# Nanobody substitutions against Pcc1

The target is the transcription factor Pcc1 from Stramenopiles, possibly a single domain of it.

Target sequence: MSATHPYECDISLAFPEAVDAAYALETLRVDAELQPDKITRTLAVEGTNLVVHFEATEIRLLRAAVSSFYDMGLLVARTLLEFKE

Starting nanobody, numbered sequentially along the chain: QVQLVESGGGVVQAGGSLRLSCAASGSISSNAILAWYRQAPGNVRRLVAAINNRNGKTNYEDSVRGRFTISRDNAENTVSLQMNSLKPEDTAIYYCNVMIINRRSKSVESSWGQGTQVTVSS

Here is the predicted structure of the unmutated complex.
Amino acid sequence: MSATHPYECDISLAFPEAVDAAYALETLRVDAELQPDKITRTLAVEGTNLVVHFEATEIRLLRAAVSSFYDMGLLVARTLLEFKE
Amino acid sequence: QVQLVESGGGVVQAGGSLRLSCAASGSISSNAILAWYRQAPGNVRRLVAAINNRNGKTNYEDSVRGRFTISRDNAENTVSLQMNSLKPEDTAIYYCNVMIINRRSKSVESSWGQGTQVTVSS
Repeated sequence: MSATHPYECDISLAFPEAVDAAYALETLRVDAELQPDKITRTLAVEGTNLVVHFEATEIRLLRAAVSSFYDMGLLVARTLLEFKE
Repeated sequence: QVQLVESGGGVVQAGGSLRLSCAASGSISSNAILAWYRQAPGNVRRLVAAINNRNGKTNYEDSVRGRFTISRDNAENTVSLQMNSLKPEDTAIYYCNVMIINRRSKSVESSWGQGTQVTVSS
């Protein structure tokens, strides 16, 4: 837990293949850092998982960021599943 | 990497329509997902609509389903977004995206346009 960002959350989203997780990473990494002094988001692909670490100065910002991330992740997952041949 | 240029943004009153267009500098792989994203003030960039270049299947964010239509024209190397029944909540910078997913080489190649502003006034 950071002294300047006491609110943290770790998320791992599993995908069928590593390239699916890579697609999700590329889609989500283009996010603007809306308040970079107040919330930090770190994204990486580990195996077939997209892993995300959030740190925030305020619980409300963390909650909003996590909620937004899940909404976008669901949309990305549906896109990948519906587009598979 | 293809270069992408958006056009068609502007100011429109609520209930109106706009058509965004995105021109690619060359032919787009059949393995591509073509998409429009938007970034509203104070928010992150979010997927709005996507179309599979190989089979034409589409997917939409729930808030635009039924109002927006994504389409592509492979002969003209363009992807378009027809936006009807526009609401103030649709105000954003809209970005065109081409993402090529190569499952054999396990690589993803992404290209983005510079964005075009859409403003919907009440």

All structures and binding outcomes here are computed predictions, not assay results.

## 1. Position 99

The first mutant has isoleucine in place of Met99, a CDR3 residue lying against Tyr23, Glu26 and Thr27 on a target helix. The substitution is predicted to be neutral. Isoleucine reaches only Tyr23, so the other contacts seem dispensable here. The starting design remains the parent sequence.

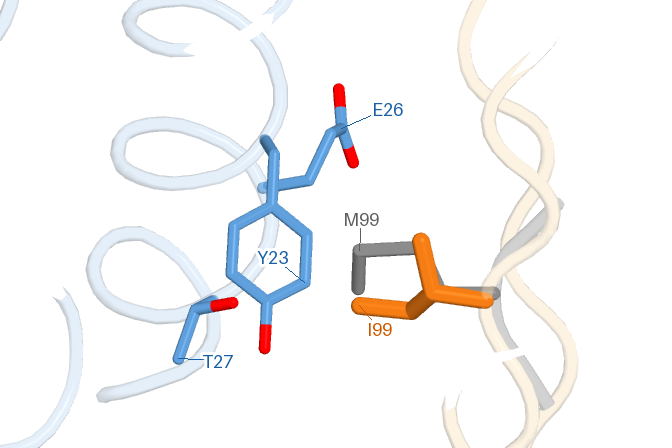
Isoleucine in place of Met99 near target Tyr23, Glu26 and Thr27, with the old side chain gray, the new one orange and target residues blue. Dashes in these pictures mark polar contacts in a single prediction; the text goes by what most predictions agree on, which may be fewer bonds.

## 2. Positions 101 and 102

CDR3 takes threonine in place of Ile101, which contacts target Val19 and Tyr23, and glutamine in place of Asn102, which grazes Val19. The modelled interaction is about as strong as before, and neither is kept. Thr101 retains only Val19, and Gln102 has no lasting contact. The nanobody shifts, and its Arg103 loses target Val19 and Asp20, apparently at little net cost.

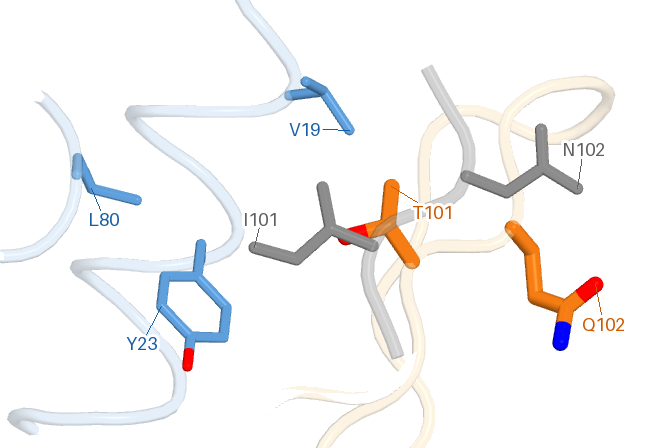
Threonine and glutamine in place of Ile101 and Asn102, with target Val19, Tyr23 and Leu80.

## 3. Positions 33 and 103

This mutant combines leucine in place of Ile33 with lysine in place of Arg103. Ile33, in CDR1, rests against target Tyr23, Thr79 and Phe83. Arg103, in CDR3, forms salt bridges with target Glu17 and Asp20, touches Val19 and lies near the like-charged Lys84. The pair is predicted to be deleterious, and no reliable binding geometry emerges. Both substitutions preserve chemical class, so shape may matter, but their effects cannot be separated.

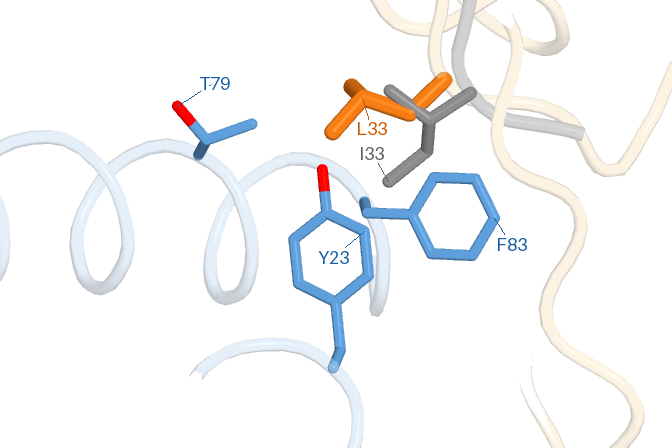
Leucine in place of Ile33, with target Tyr23, Thr79 and Phe83.

## 4. Position 102

Next comes glycine in place of Asn102, which only brushes target Val19. The result is a predicted loss, with the nanobody's placement uncertain. So marginal a contact does not explain this; glycine may make CDR3 too flexible.

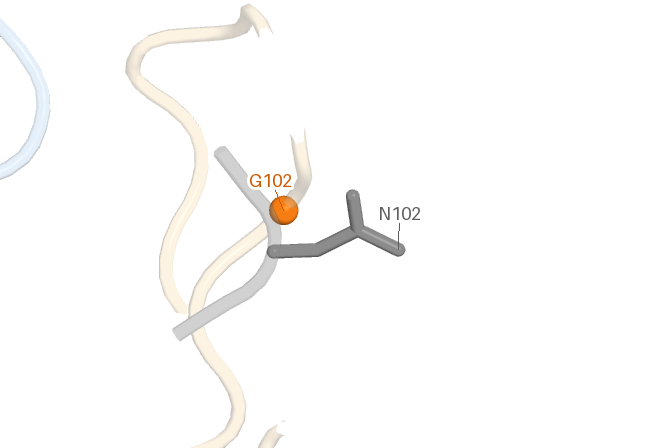
Glycine in place of Asn102, with no target residue near enough to draw.

## 5. Position 103

Tyrosine in place of Arg103 removes the charge that pairs with target Glu17 and Asp20, beside Val19 and Lys84. Predicted binding is essentially unchanged, and arginine stays. The tyrosine lies against Glu17, Val19 and Lys84 and hydrogen-bonds to Asp20. These contacts, plus relief from repulsion by Lys84, may offset the lost salt bridges.

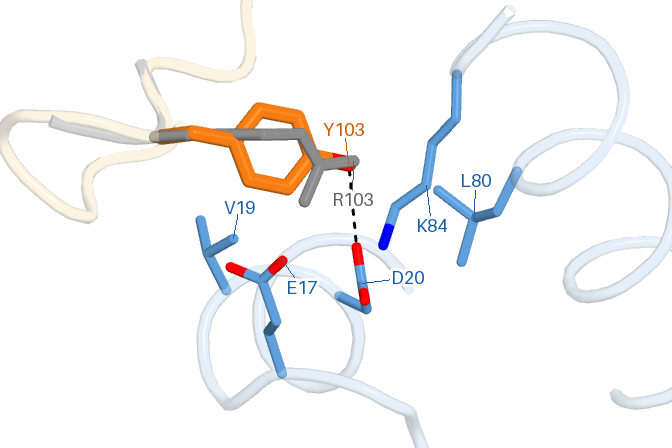
Tyrosine in place of Arg103, with target Glu17, Val19, Asp20, Leu80 and Lys84.

## 6. Position 103

The same site, facing target Glu17, Val19 and Asp20, now receives proline in place of Arg103. The modelled interaction gets weaker, and the complex has no dependable arrangement. Proline lacks the reach and hydrogen-bonding groups of arginine or tyrosine, and may also distort the loop.

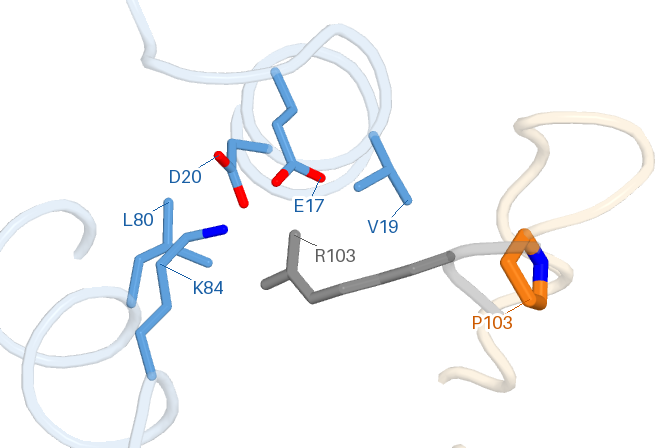
Proline in place of Arg103, with target Glu17, Val19, Asp20, Leu80 and Lys84.

## 7. Position 52

In CDR2, glycine in place of Asn52 removes a side chain that touches Phe83, at the end of a target helix. This is predicted to be deleterious and leaves the docking uncertain. Losing that contact or loosening the loop could be responsible.

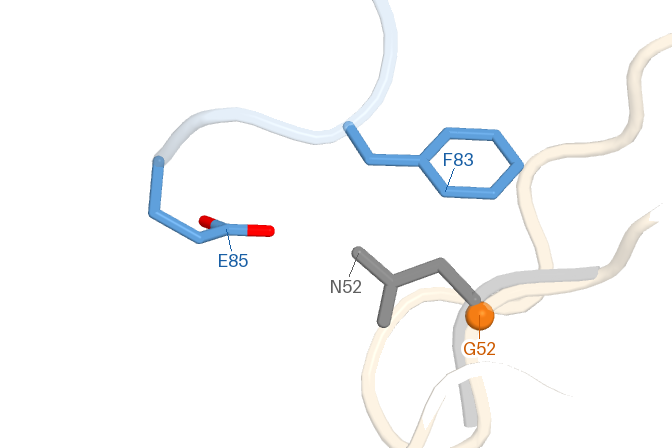
Glycine in place of Asn52, overlaid on the parent's pose, with target Phe83 and Glu85.

## 8. Positions 52 and 106

This mutant has histidine in place of Asn52, against target Phe83, and valine in place of Lys106, a CDR3 residue skimming target Val19. The modelled interaction gets stronger, and the mutant becomes the parent sequence.

His52 keeps the Phe83 contact, while Val106 settles against Ala18 and Val19. Elsewhere, nanobody Arg54 gains a salt bridge to target Glu85, and nanobody Tyr37 and Asn59 gain packing against Val30 and Thr79, respectively. A ring plausibly suits Phe83, and valine the small nonpolar patch, but neither substitution can take the credit alone.

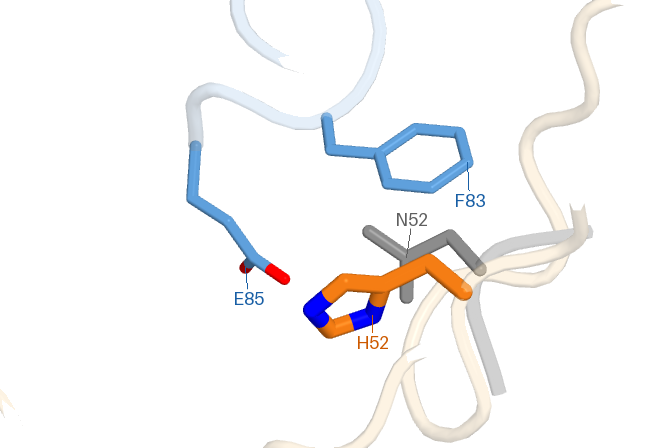
Histidine in place of Asn52, with target Phe83 and Glu85.

## 9. Position 99

Phenylalanine goes in place of Met99, which now contacts target Tyr23 and Glu26. A predicted loss follows, without a trustworthy model of the complex. Since isoleucine is tolerated, the rigid ring is probably too bulky for this spot against the helix.

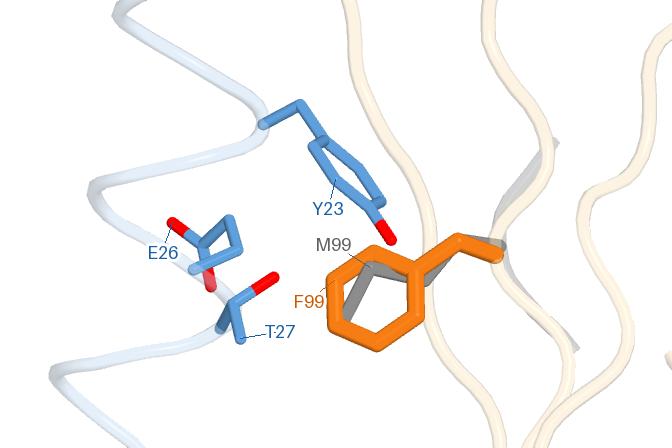
Phenylalanine in place of Met99, with target Tyr23, Glu26 and Thr27.

## 10. Position 107

Threonine in place of Ser107 adds a methyl group to a CDR3 residue at the fringe of target Val19. The substitution is predicted to be beneficial and joins the parent sequence. Thr107 is just as peripheral, and nanobody Arg103 loses its salt bridge to target Asp20, so contacts do not account for the gain. The branched side chain may steady the loop.

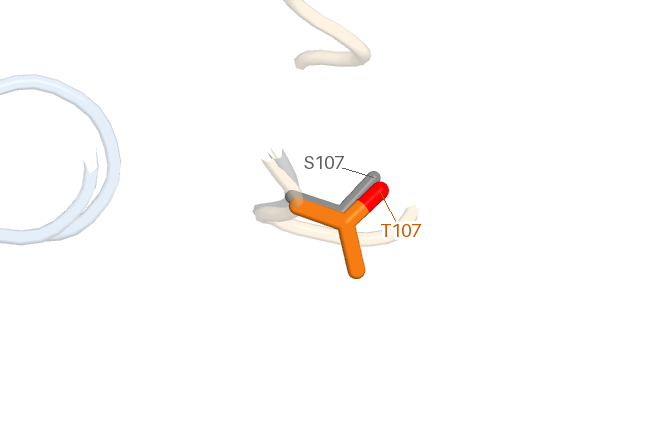
Threonine in place of Ser107, with no target residue close enough to show.

## 11. Positions 52 and 58

CDR2 receives phenylalanine in place of His52, which contacts target Phe83, and tyrosine in place of Thr58, which grazes target Glu82 and Phe83. The predicted loss is large. The nanobody binds in a different pose, with Phe52 against Thr79 and Phe83 and a backbone hydrogen bond linking Tyr58 to target Arg78. Either ring, or both, may be incompatible with the earlier fit.

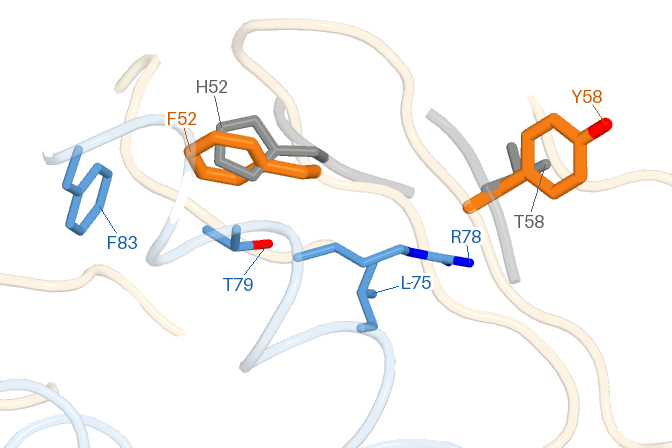
Phenylalanine and tyrosine in place of His52 and Thr58, with the parent overlaid on the new pose beside target Leu75, Arg78, Thr79 and Phe83.

## 12. Positions 52 and 106

Here serine goes in place of His52, beside target Phe83, and glycine in place of Val106, beside target Ala18 and Val19. The modelled interaction weakens. Ser52 still reaches Phe83, but Gly106 hardly meets Val19, and nanobody Tyr37 loses target Val30. Contacts gained elsewhere, including the restored salt bridge from Arg103 to target Asp20, do not compensate. Reduced packing at either substituted site is a plausible cause.

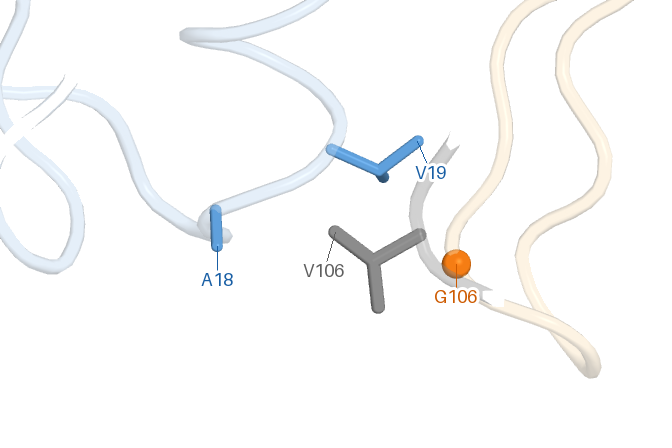
Glycine in place of Val106, with target Ala18 and Val19.

## 13. Position 33

This mutant has tyrosine in place of Ile33, which at this stage touches target Tyr23 and Phe83. The modelled interaction gets much stronger, and Tyr33 enters the parent sequence. It contacts the same aromatic residues, while nanobody Ile101 gains contact with target Val19. A broad ring probably fills the space between these two helical side chains better than isoleucine does.

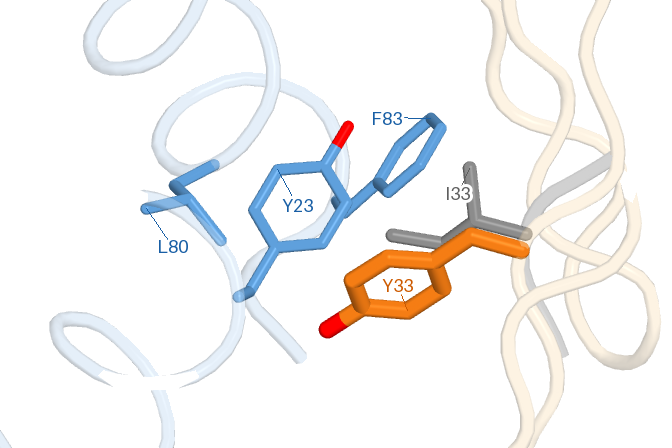
Tyrosine in place of Ile33, with target Tyr23, Leu80 and Phe83.

## 14. Positions 33 and 58

Leucine in place of Tyr33, against target Tyr23 and Phe83, is paired with proline in place of Thr58, which skims target Glu82 and Phe83. The combination is predicted to be strongly deleterious, and no convincing pose is found. Losing the ring probably contributes, although proline could also disrupt the CDR2 backbone.

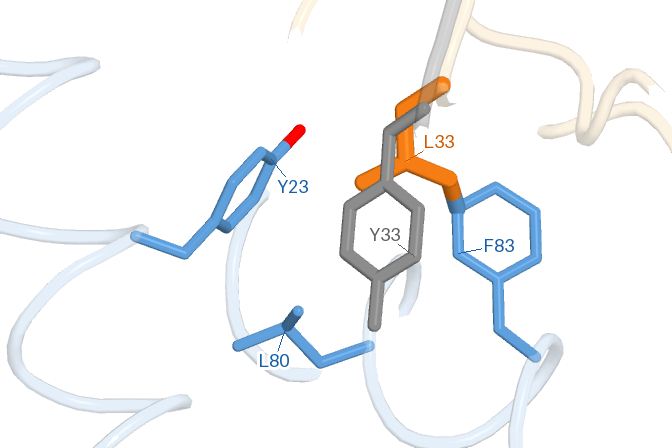
Leucine in place of Tyr33, with target Tyr23, Leu80 and Phe83.

## 15. Position 103

Tyrosine in place of Arg103 returns in the current parent, where arginine pairs with target Glu17 and touches Val19. This time there is a predicted loss. Tyr103 contacts only Val19, though nanobody Tyr37 gains a hydrogen bond to target Thr27. Unlike in mutant 5, the ring makes no contact with Glu17, Asp20 or Lys84, which may leave the lost salt bridge uncompensated.

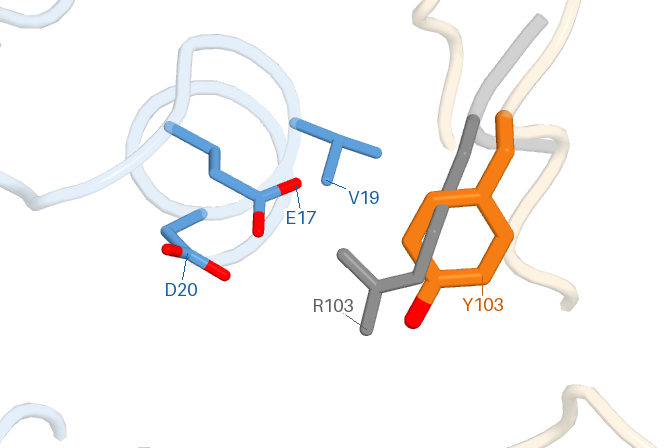
Tyrosine in place of Arg103, with target Glu17, Val19 and Asp20.

## 16. Position 102

Valine goes in place of Asn102, still at the edge of target Val19. Predicted binding weakens sharply, and the nanobody cannot be placed reliably. Contacts offer no explanation. With glutamine tolerated in a double mutant and glycine deleterious, the loop may prefer a polar side chain without branching next to the backbone.

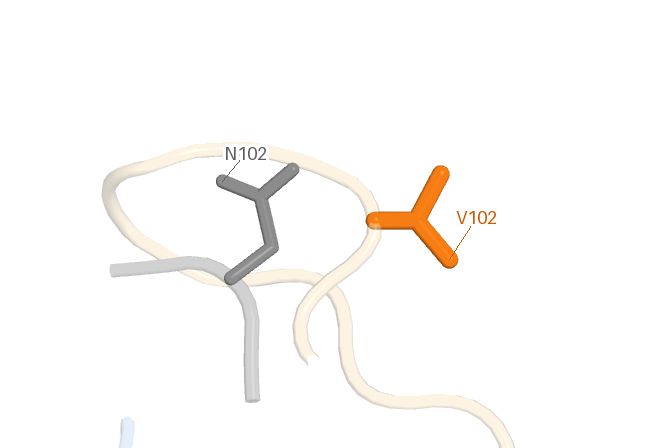
Valine in place of Asn102, overlaid on the parent's pose, with no target residue within drawing range.

## The final design

The best design is mutant 13, carrying Tyr33, His52, Val106 and Thr107. Its interface is modelled with confidence, and its predicted binding is far stronger than that of the starting nanobody.

Final sequence: QVQLVESGGGVVQAGGSLRLSCAASGSISSNAYLAWYRQAPGNVRRLVAAIHNRNGKTNYEDSVRGRFTISRDNAENTVSLQMNSLKPEDTAIYYCNVMIINRRSVTVESSWGQGTQVTVSS

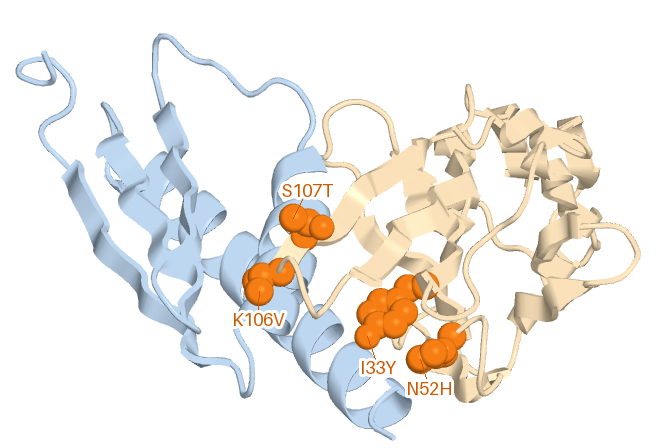
The final complex, with the target pale blue, the nanobody pale orange and side chains that differ from the start as orange spheres.

## What the predictions favor against Pcc1

The predictions favor covering the target's exposed aromatic and nonpolar helical surface. The clearest preference is tyrosine at nanobody position 33, against target Tyr23 and Phe83. Histidine at 52, which touches Phe83 and hydrogen-bonds to Glu85 in the final model, is favored together with valine at 106, against Ala18 and Val19. Position 99 suits an aliphatic side chain, methionine or isoleucine.

At the edges, nanobody Arg103 pairs with target Glu17 and is preferred to tyrosine in the improved background. Nanobody Arg54 and Asp62 pair with target Glu85 and Arg78, while framework Tyr37, Arg45, Arg46, Leu47 and Trp112 collectively cover target Val30, Met72 and Leu75. These supporting residues are untested by substitution.

Positions with little contact matter too, with threonine favored at 107 and an amide side chain at 102. The predictions argue against glycine at 52 or 102, valine at 102, proline at 103 and phenylalanine at 99. Leucine at 33, lysine at 103, phenylalanine or serine at 52, glycine at 106 and tyrosine or proline at 58 also warrant caution, although each appears only in double mutants.